# Mutating a minibinder against a Pseudoduganella PEP-CTERM protein

The surface covered by this binder was a patch of β-strands and adjoining loops, rich in aromatic side chains. It belonged to a PEP-CTERM protein-sorting domain-containing protein from Pseudoduganella, and the binder was a helical miniprotein of 72 residues. All structures and binding effects described here were predicted by computation, and none was measured in a laboratory.

Target sequence: MVKKLIGVAALSACSLASAATERLNFLYKGFYLEHLHEYKPDALRWLQVDAEDLNKDGSYTLDELASFQFHGIYQNAGLGQLGCFYGPDSHSCLSSFSYTPGSAPVFAASSGWHIDSGYHDWTVESGVRYTDISVSWFSSRHWVYQWTDQTQLIVGAIPEPSTYAMLSAGLAGMLAFARRRRA

Starting binder: MSFVDRITDEDLAEILAEAERDPGSREGKFYKMLYLLKKGKLTEQQGRQLIQDEEDYLAFEAFAERFLAERR

Predicted structure:
């Protein structure tokens, strides 16, 4: 009895472990915005990853990621790709990632593209700086978010609806609608 | 950006002319974005990244759909 039950449980556990992916959310709140010369306590960046602890050591590494996104309220930032790609007109690289529960995640990424009419570049180094630089006919931006000792990390949180509400309400509405469909 | 496939080569001359008429205006910038997307000089993802703001993206989509509706 015990040997047969152990064998069945072992196969089931292996199957579930190889398919199990966790979604991890990290909300960073409060940054010094270099382009404004001002600390903004309500400035947000949001790290979301899907990962599986494949070696069962209680941490998540770069090789264990199924997705990576580092962005604001909208998922249109350029730091949302796994792996490294280098082309003539574009690049993208998630160069490091590690997370052990109880500690801050450590990660670094860059991305960018160029066309005749402009370019857009992003970088992030966790605990140091996020940059978003765009020069084009459409816009010109040089945004720098600097981590400070007042920057908060809130594990498991996502941006809440607020009086930024028209944009955040759109996202919150989609989440509420999706939950109603599943219920 | 599914509207890109519905823009014709005949539309491009008007789109470029409108982009050049007032290139600093919001509509002029939107016309240039339509032009570059149709010509394949800008991907949909690159367009979304340049716009950045959800309200501006929705405004661009509404602009593109209005352009098409007026010419059908």

At the start, the binder's third helix lay against the target's loop residues Trp137 and Phe138, while its fourth helix also reached the strand residues Trp113 and Trp122. Each mutant was made from, and compared with, the best design so far, called the incumbent.

## L50V

Binder Leu50, in helix 4, rested against target Trp113, Ser136 and Trp137. With valine there, the design was far less likely to bind, by the model, and leucine stayed. No reliable bound arrangement emerged. Valine is shorter and branches at its β-carbon, so it probably could not fill the same space and suited the helix less well.

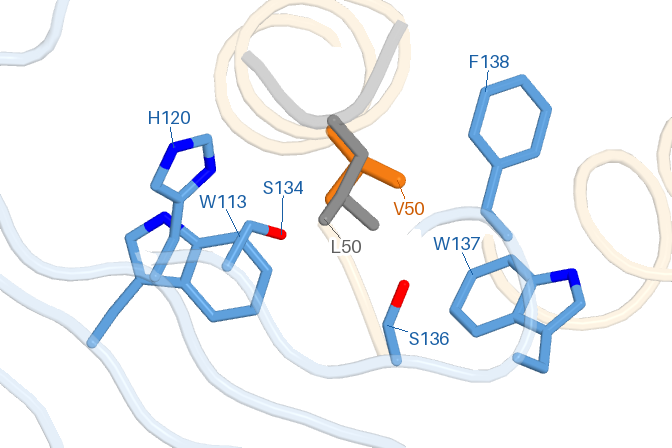
L50V on the earlier pose near target Trp113, Ser136 and Trp137, with the old side chain gray, the new one orange and target residues blue. Dashes in these pictures mark polar contacts in a single prediction; the text goes by what most predictions agree on, which may be fewer bonds.

## Q45A+Q49D

In binder helix 4, Gln45 had no consistent target contact, while Gln49 hydrogen-bonded to target Trp113 and lay against Trp122. The pair came out ahead in the prediction and became the incumbent.

Ala45 also had no steady partner, but Asp49 hydrogen-bonded to target Trp113 and His120 and nestled against both and Trp122. The binder shifted, its Leu42, Arg48 and Gln52 giving up contacts with target Trp113, Asn76 and Arg141, respectively. A compact carboxylate plausibly suits the two ring NH donors, although neither mutation was tested alone.

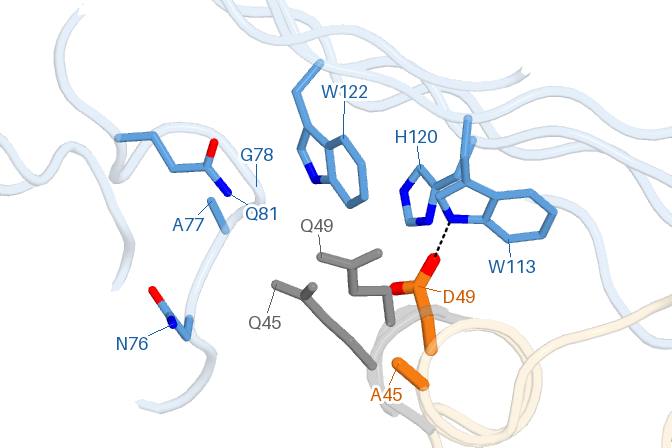
Q49D and Q45A, with target Asn76, Trp113, His120 and Trp122.

## K29N+L42Y+L50I

Binder Lys29, in helix 3, lay along target Trp137 and Phe138, making backbone-mediated hydrogen bonds with both. The binder's loop residue Leu42 now touched target Ile115, and Leu50 had added a backbone hydrogen bond to target Ser139. Predicted affinity was far lower after the three mutations, which were discarded. The model could not place this mutant with confidence. Isoleucine is β-branched like valine and may have shared its difficulty, but the other changes could also have been responsible.

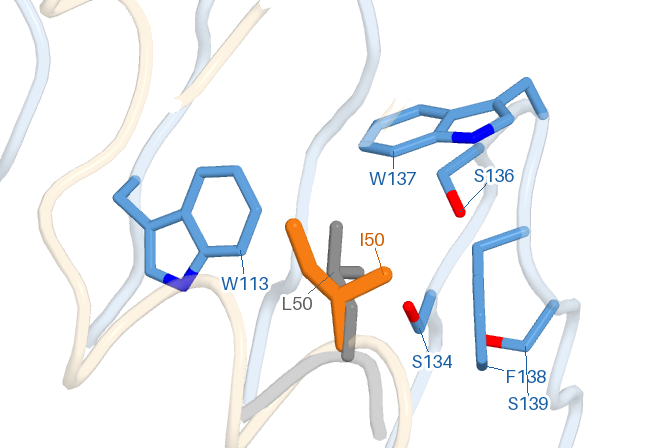
L50I on the earlier pose, among target Trp113, Ser136, Trp137 and Ser139.

## F30L

Phe30, in binder helix 3, leaned on target Phe138. Leucine made the design more likely to bind, by the model, and was carried forward. Leu30 kept the same partner, while binder Lys29 lost its hydrogen bond to the Phe138 backbone. A smaller, more pliable hydrophobe may fit better beside the ring, but the contacts alone did not explain the gain.

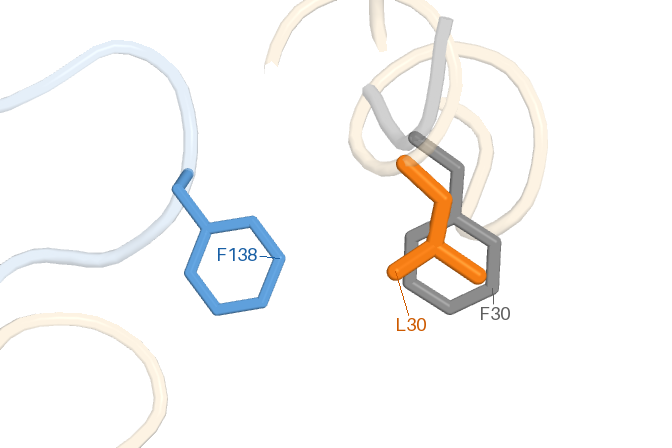
F30L beside target Phe138.

## L30F+K32L+L50Q

Binder Leu30 touched target Phe138, Lys32 lay against Trp137, and Leu50 reached Trp113, Ser136 and Trp137. This mutant fell far behind in the prediction, leaving the incumbent in place. It had no dependable pose. Besides undoing the previous gain, it put a polar amide between two tryptophans, a likely cost that could not be separated from the change at position 32.

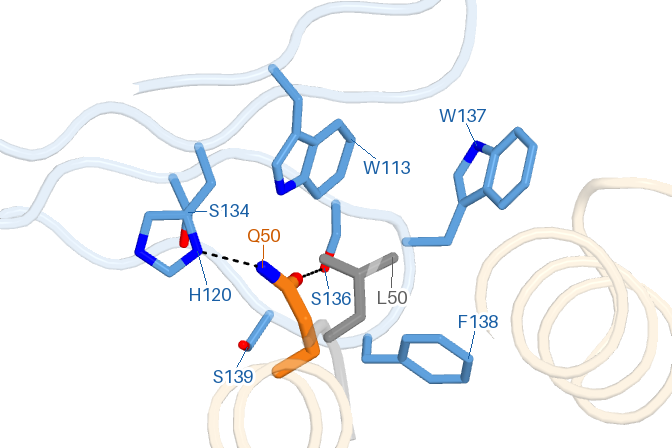
L50Q with target Trp113, Ser136 and Trp137.

## G47A+I51A

In binder helix 4, Gly47 had no steady partner and Ile51 packed against target Phe138. Predicted affinity was about the same with two alanines, so the incumbent stayed. Ala51 only grazed Phe138, and binder Gln52 traded a hydrogen bond it had by then formed with target Arg141 for contact with Ser139. Either both mutations mattered little or their effects cancelled.

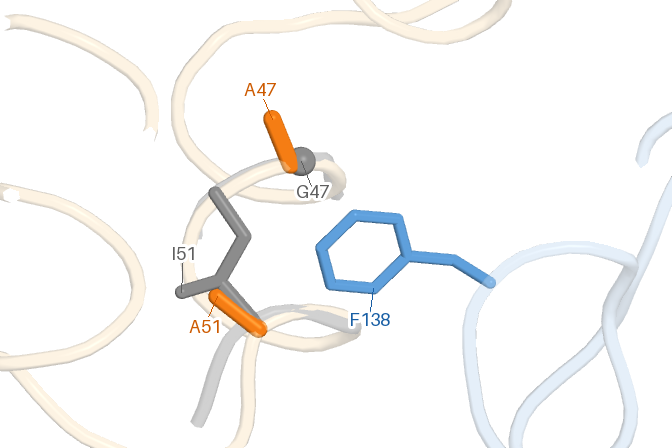
I51A and G47A near target Phe138, with the old binder laid onto the new pose.

## L30F+Q46N+L50Q

Binder Leu30 contacted target Phe138, while Gln46 and Leu50, a turn apart in helix 4, both met Trp113. By the model, the triple mutant was far less likely to bind, and it was dropped. No convincing complex formed. It shared L30F and L50Q with an earlier poor mutant, casting suspicion on that pair, though shortening residue 46 may have added to the damage.

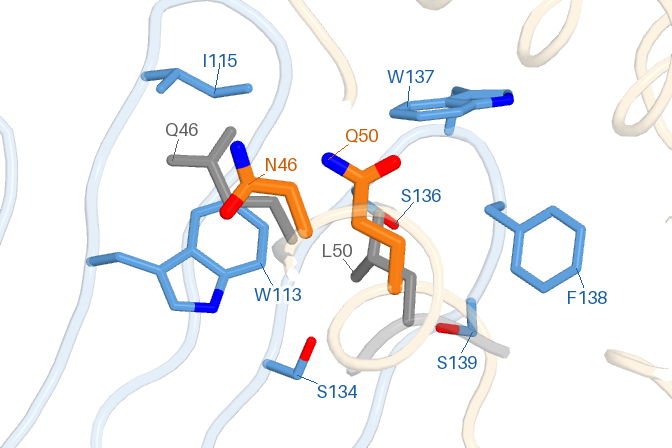
L50Q and Q46N on the earlier pose, near target Trp113, Ile115 and Trp137.

## K29P+D49A+L50F

Binder Lys29 lay along target Trp137 and Phe138, Asp49 hydrogen-bonded to Trp113 and His120, and Leu50 sat between Trp113 and Trp137. Replacing all three left the design far behind the incumbent in the prediction. Its position on the target was uncertain, and each change offered a possible cause: proline disrupts helices, alanine has no side-chain acceptor, and phenylalanine may crowd a space that fits leucine.

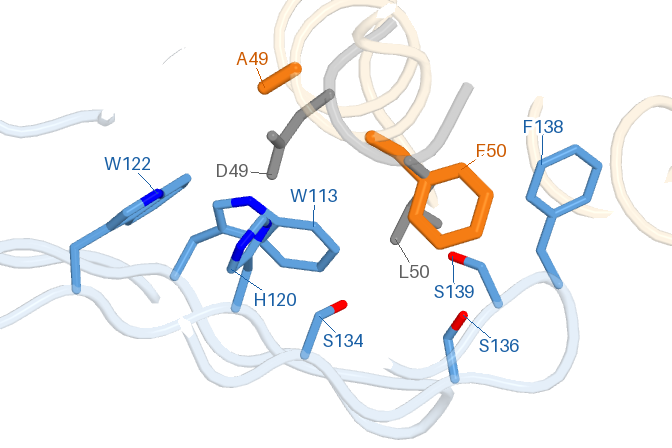
L50F and D49A on the earlier pose, with target Trp113, His120 and Trp122.

## I51A

Binder Ile51, which rested on target Phe138, was now changed alone. Predicted affinity was lower, and isoleucine was retained. Ala51 hardly reached the ring, and binder Gln52 again lost its hydrogen bond to target Arg141. Lost hydrophobic packing was a likely cause. Since G47A+I51A had come out level, Ala47 apparently compensated, perhaps because alanine stabilizes a helix better than glycine does.

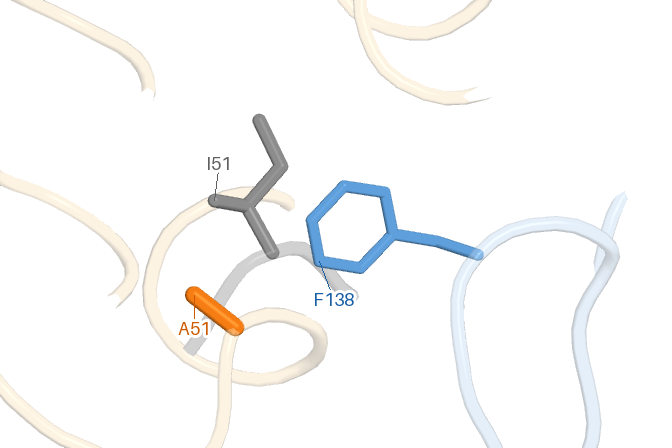
I51A beside target Phe138.

## R26E

Arg26, in binder helix 3, made no lasting contact with the target. Reversing its charge put the mutant behind in the prediction, so arginine stayed. Glu26 found no partner either, and binder Lys29 regained its hydrogen bond to the backbone of target Phe138. These contacts did not account for the result.

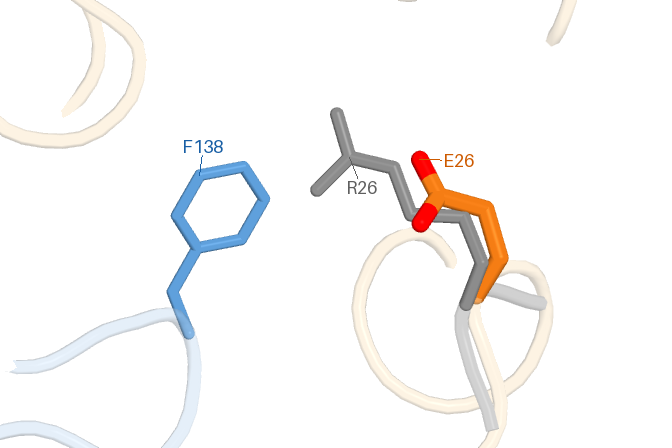
R26E, with target Phe138.

## D49L

Binder Asp49 sat among target Trp113, His120 and Trp122, hydrogen-bonding to the first two. Leucine made binding far less likely, by the model, and was rejected. No trustworthy pose remained. Aromatic surroundings can look like an invitation for a hydrophobe, but this site seemed to need a hydrogen-bond acceptor, which both glutamine and aspartate had supplied.

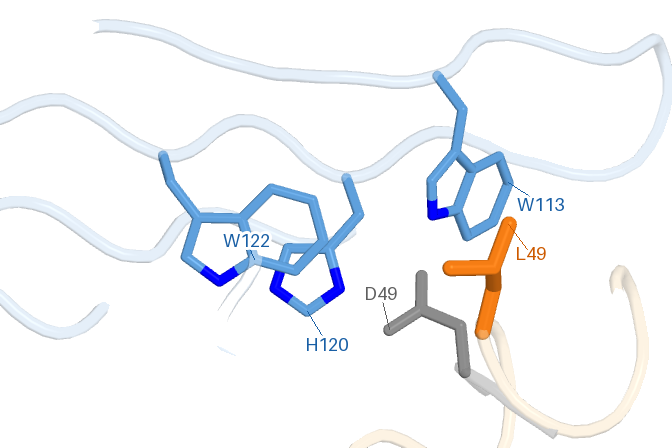
D49L among target Trp113, His120 and Trp122.

## M33P

Met33, within binder helix 3, touched both target Trp137 and Phe138. The proline mutant had far lower predicted affinity and was set aside. The model found no secure placement for it. Proline lacks the backbone NH that a helix needs, so it probably distorted this one as well as removing methionine's packing.

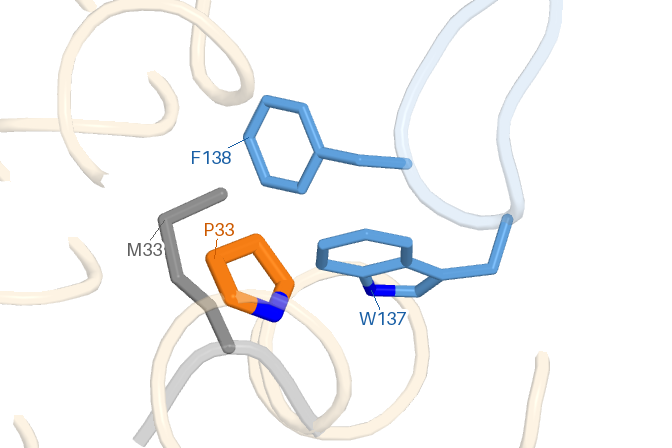
M33P on the earlier pose, beside target Trp137 and Phe138.

## M33F+L36R+I51V

Binder Met33 touched both aromatic rings of the target loop, with Leu36 against Trp137 and Ile51 against Phe138. The incumbent stayed far ahead of this mutant in the prediction. Without a reliable pose, the cause was open: extra bulk at 33, a charge at 36 or a shorter side chain at 51 could each have spoiled the hydrophobic cradle around the loop.

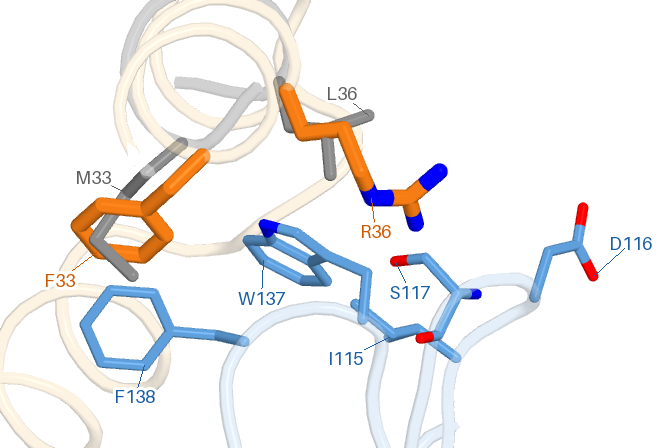
M33F and L36R on the earlier pose, near target Asp116, Trp137 and Phe138.

## Q46S

Binder Gln46 lay against target Trp113. With serine, predicted affinity dropped steeply, and glutamine was kept. The complex was no longer well defined. Polar side chains can pack too, and serine was probably too short to cover the indole ring as glutamine had.

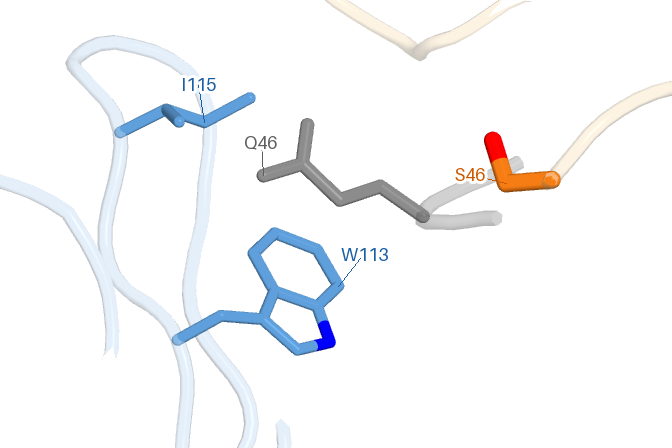
Q46S on the earlier pose, with target Trp113 and Ile115.

## L36F+I51L+Q52F

Binder Leu36 and Ile51 touched target Trp137 and Phe138, respectively, and Gln52, in the loop after helix 4, hydrogen-bonded to Arg141. The mutant came out far behind in the prediction and was not kept.

In a shifted pose, Phe36 reached target Ser117 as well as Trp137, Leu51 stayed on Phe138, and Phe52 spread over Ser134, Ser139, Ser140 and Arg141. Binder Lys29, however, lost its backbone hydrogen bond to Trp137. The larger rings may have gained their contacts by pushing the binder out of a better fit.

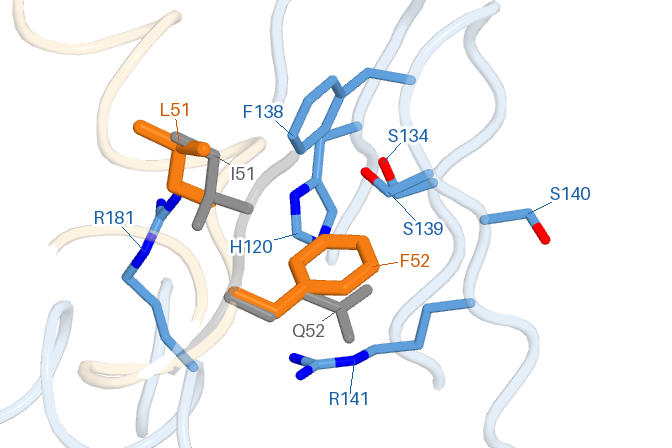
Q52F and I51L near target Phe138, Ser139 and Arg141, with the old binder laid onto the new pose.

## G47A+Q52K+D56E

Binder Gln52 hydrogen-bonded to target Arg141, while Gly47 in helix 4 and Asp56 in helix 5 had no steady partners. This mutant was more likely to bind, by the model, and became the incumbent.

The pose shifted, with Ala47 and Glu56 still lacking consistent target contacts. Lys52 lay against Arg141, bringing two positive charges close, so the contacts gave no clear reason for the gain. Helix stabilization by Ala47 would fit the earlier alanine comparison, but the credit could not be divided.

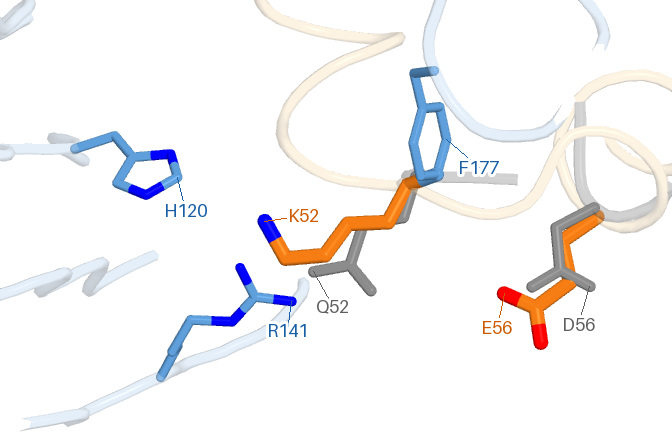
Q52K and D56E with target His120, Arg141 and Phe177, the old binder laid onto the new pose.

## The final design

The best design overall carried Q45A+Q49D, F30L and G47A+Q52K+D56E, and its predicted affinity was far higher than that of the starting binder.

Final binder: MSFVDRITDEDLAEILAEAERDPGSREGKLYKMLYLLKKGKLTEAQARDLIKDEEEYLAFEAFAERFLAERR

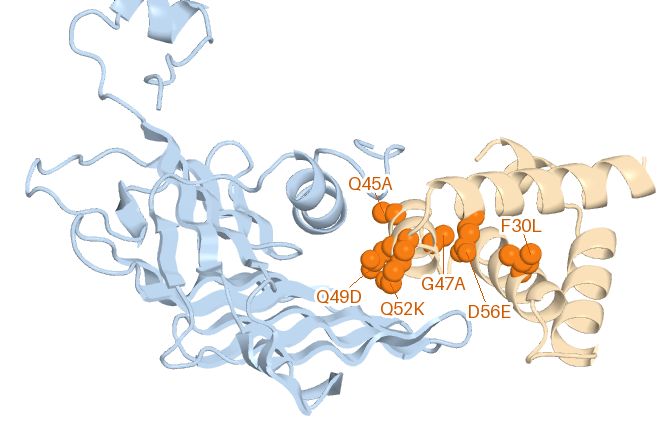
The final complex, with the target pale blue, the binder pale orange and side chains that differ from the start as orange spheres.

## What this target wants from a binder

The predictions favored a largely hydrophobic cradle for target Trp137 and Phe138, built from binder Leu30, Met33, Leu36, Leu42, Leu50 and Ile51 together with the long side chains of Lys29 and Lys32. Leucine was preferred to phenylalanine at 30, and isoleucine to alanine at 51. Leu50 linked this cradle to target Trp113, and every mutant that replaced it fell far behind, although only valine was tested alone.

On the target's strands, the model favored a side chain long enough to cover Trp113 at binder position 46, such as glutamine, and an acceptor for Trp113 and His120 at 49, where the best design had aspartate. Away from direct contact, it preferred arginine to glutamate at 26 and probably alanine to glycine at 47. Lysine at 52 was compatible with target Arg141, without being shown to help.

The predictions argued against proline in helix 3, a hydrophobe at 49, and shorter side chains at 46, 50 or 51. More tentatively, since those mutations came in groups, they also discouraged adding bulky rings at 33, 36 or 52.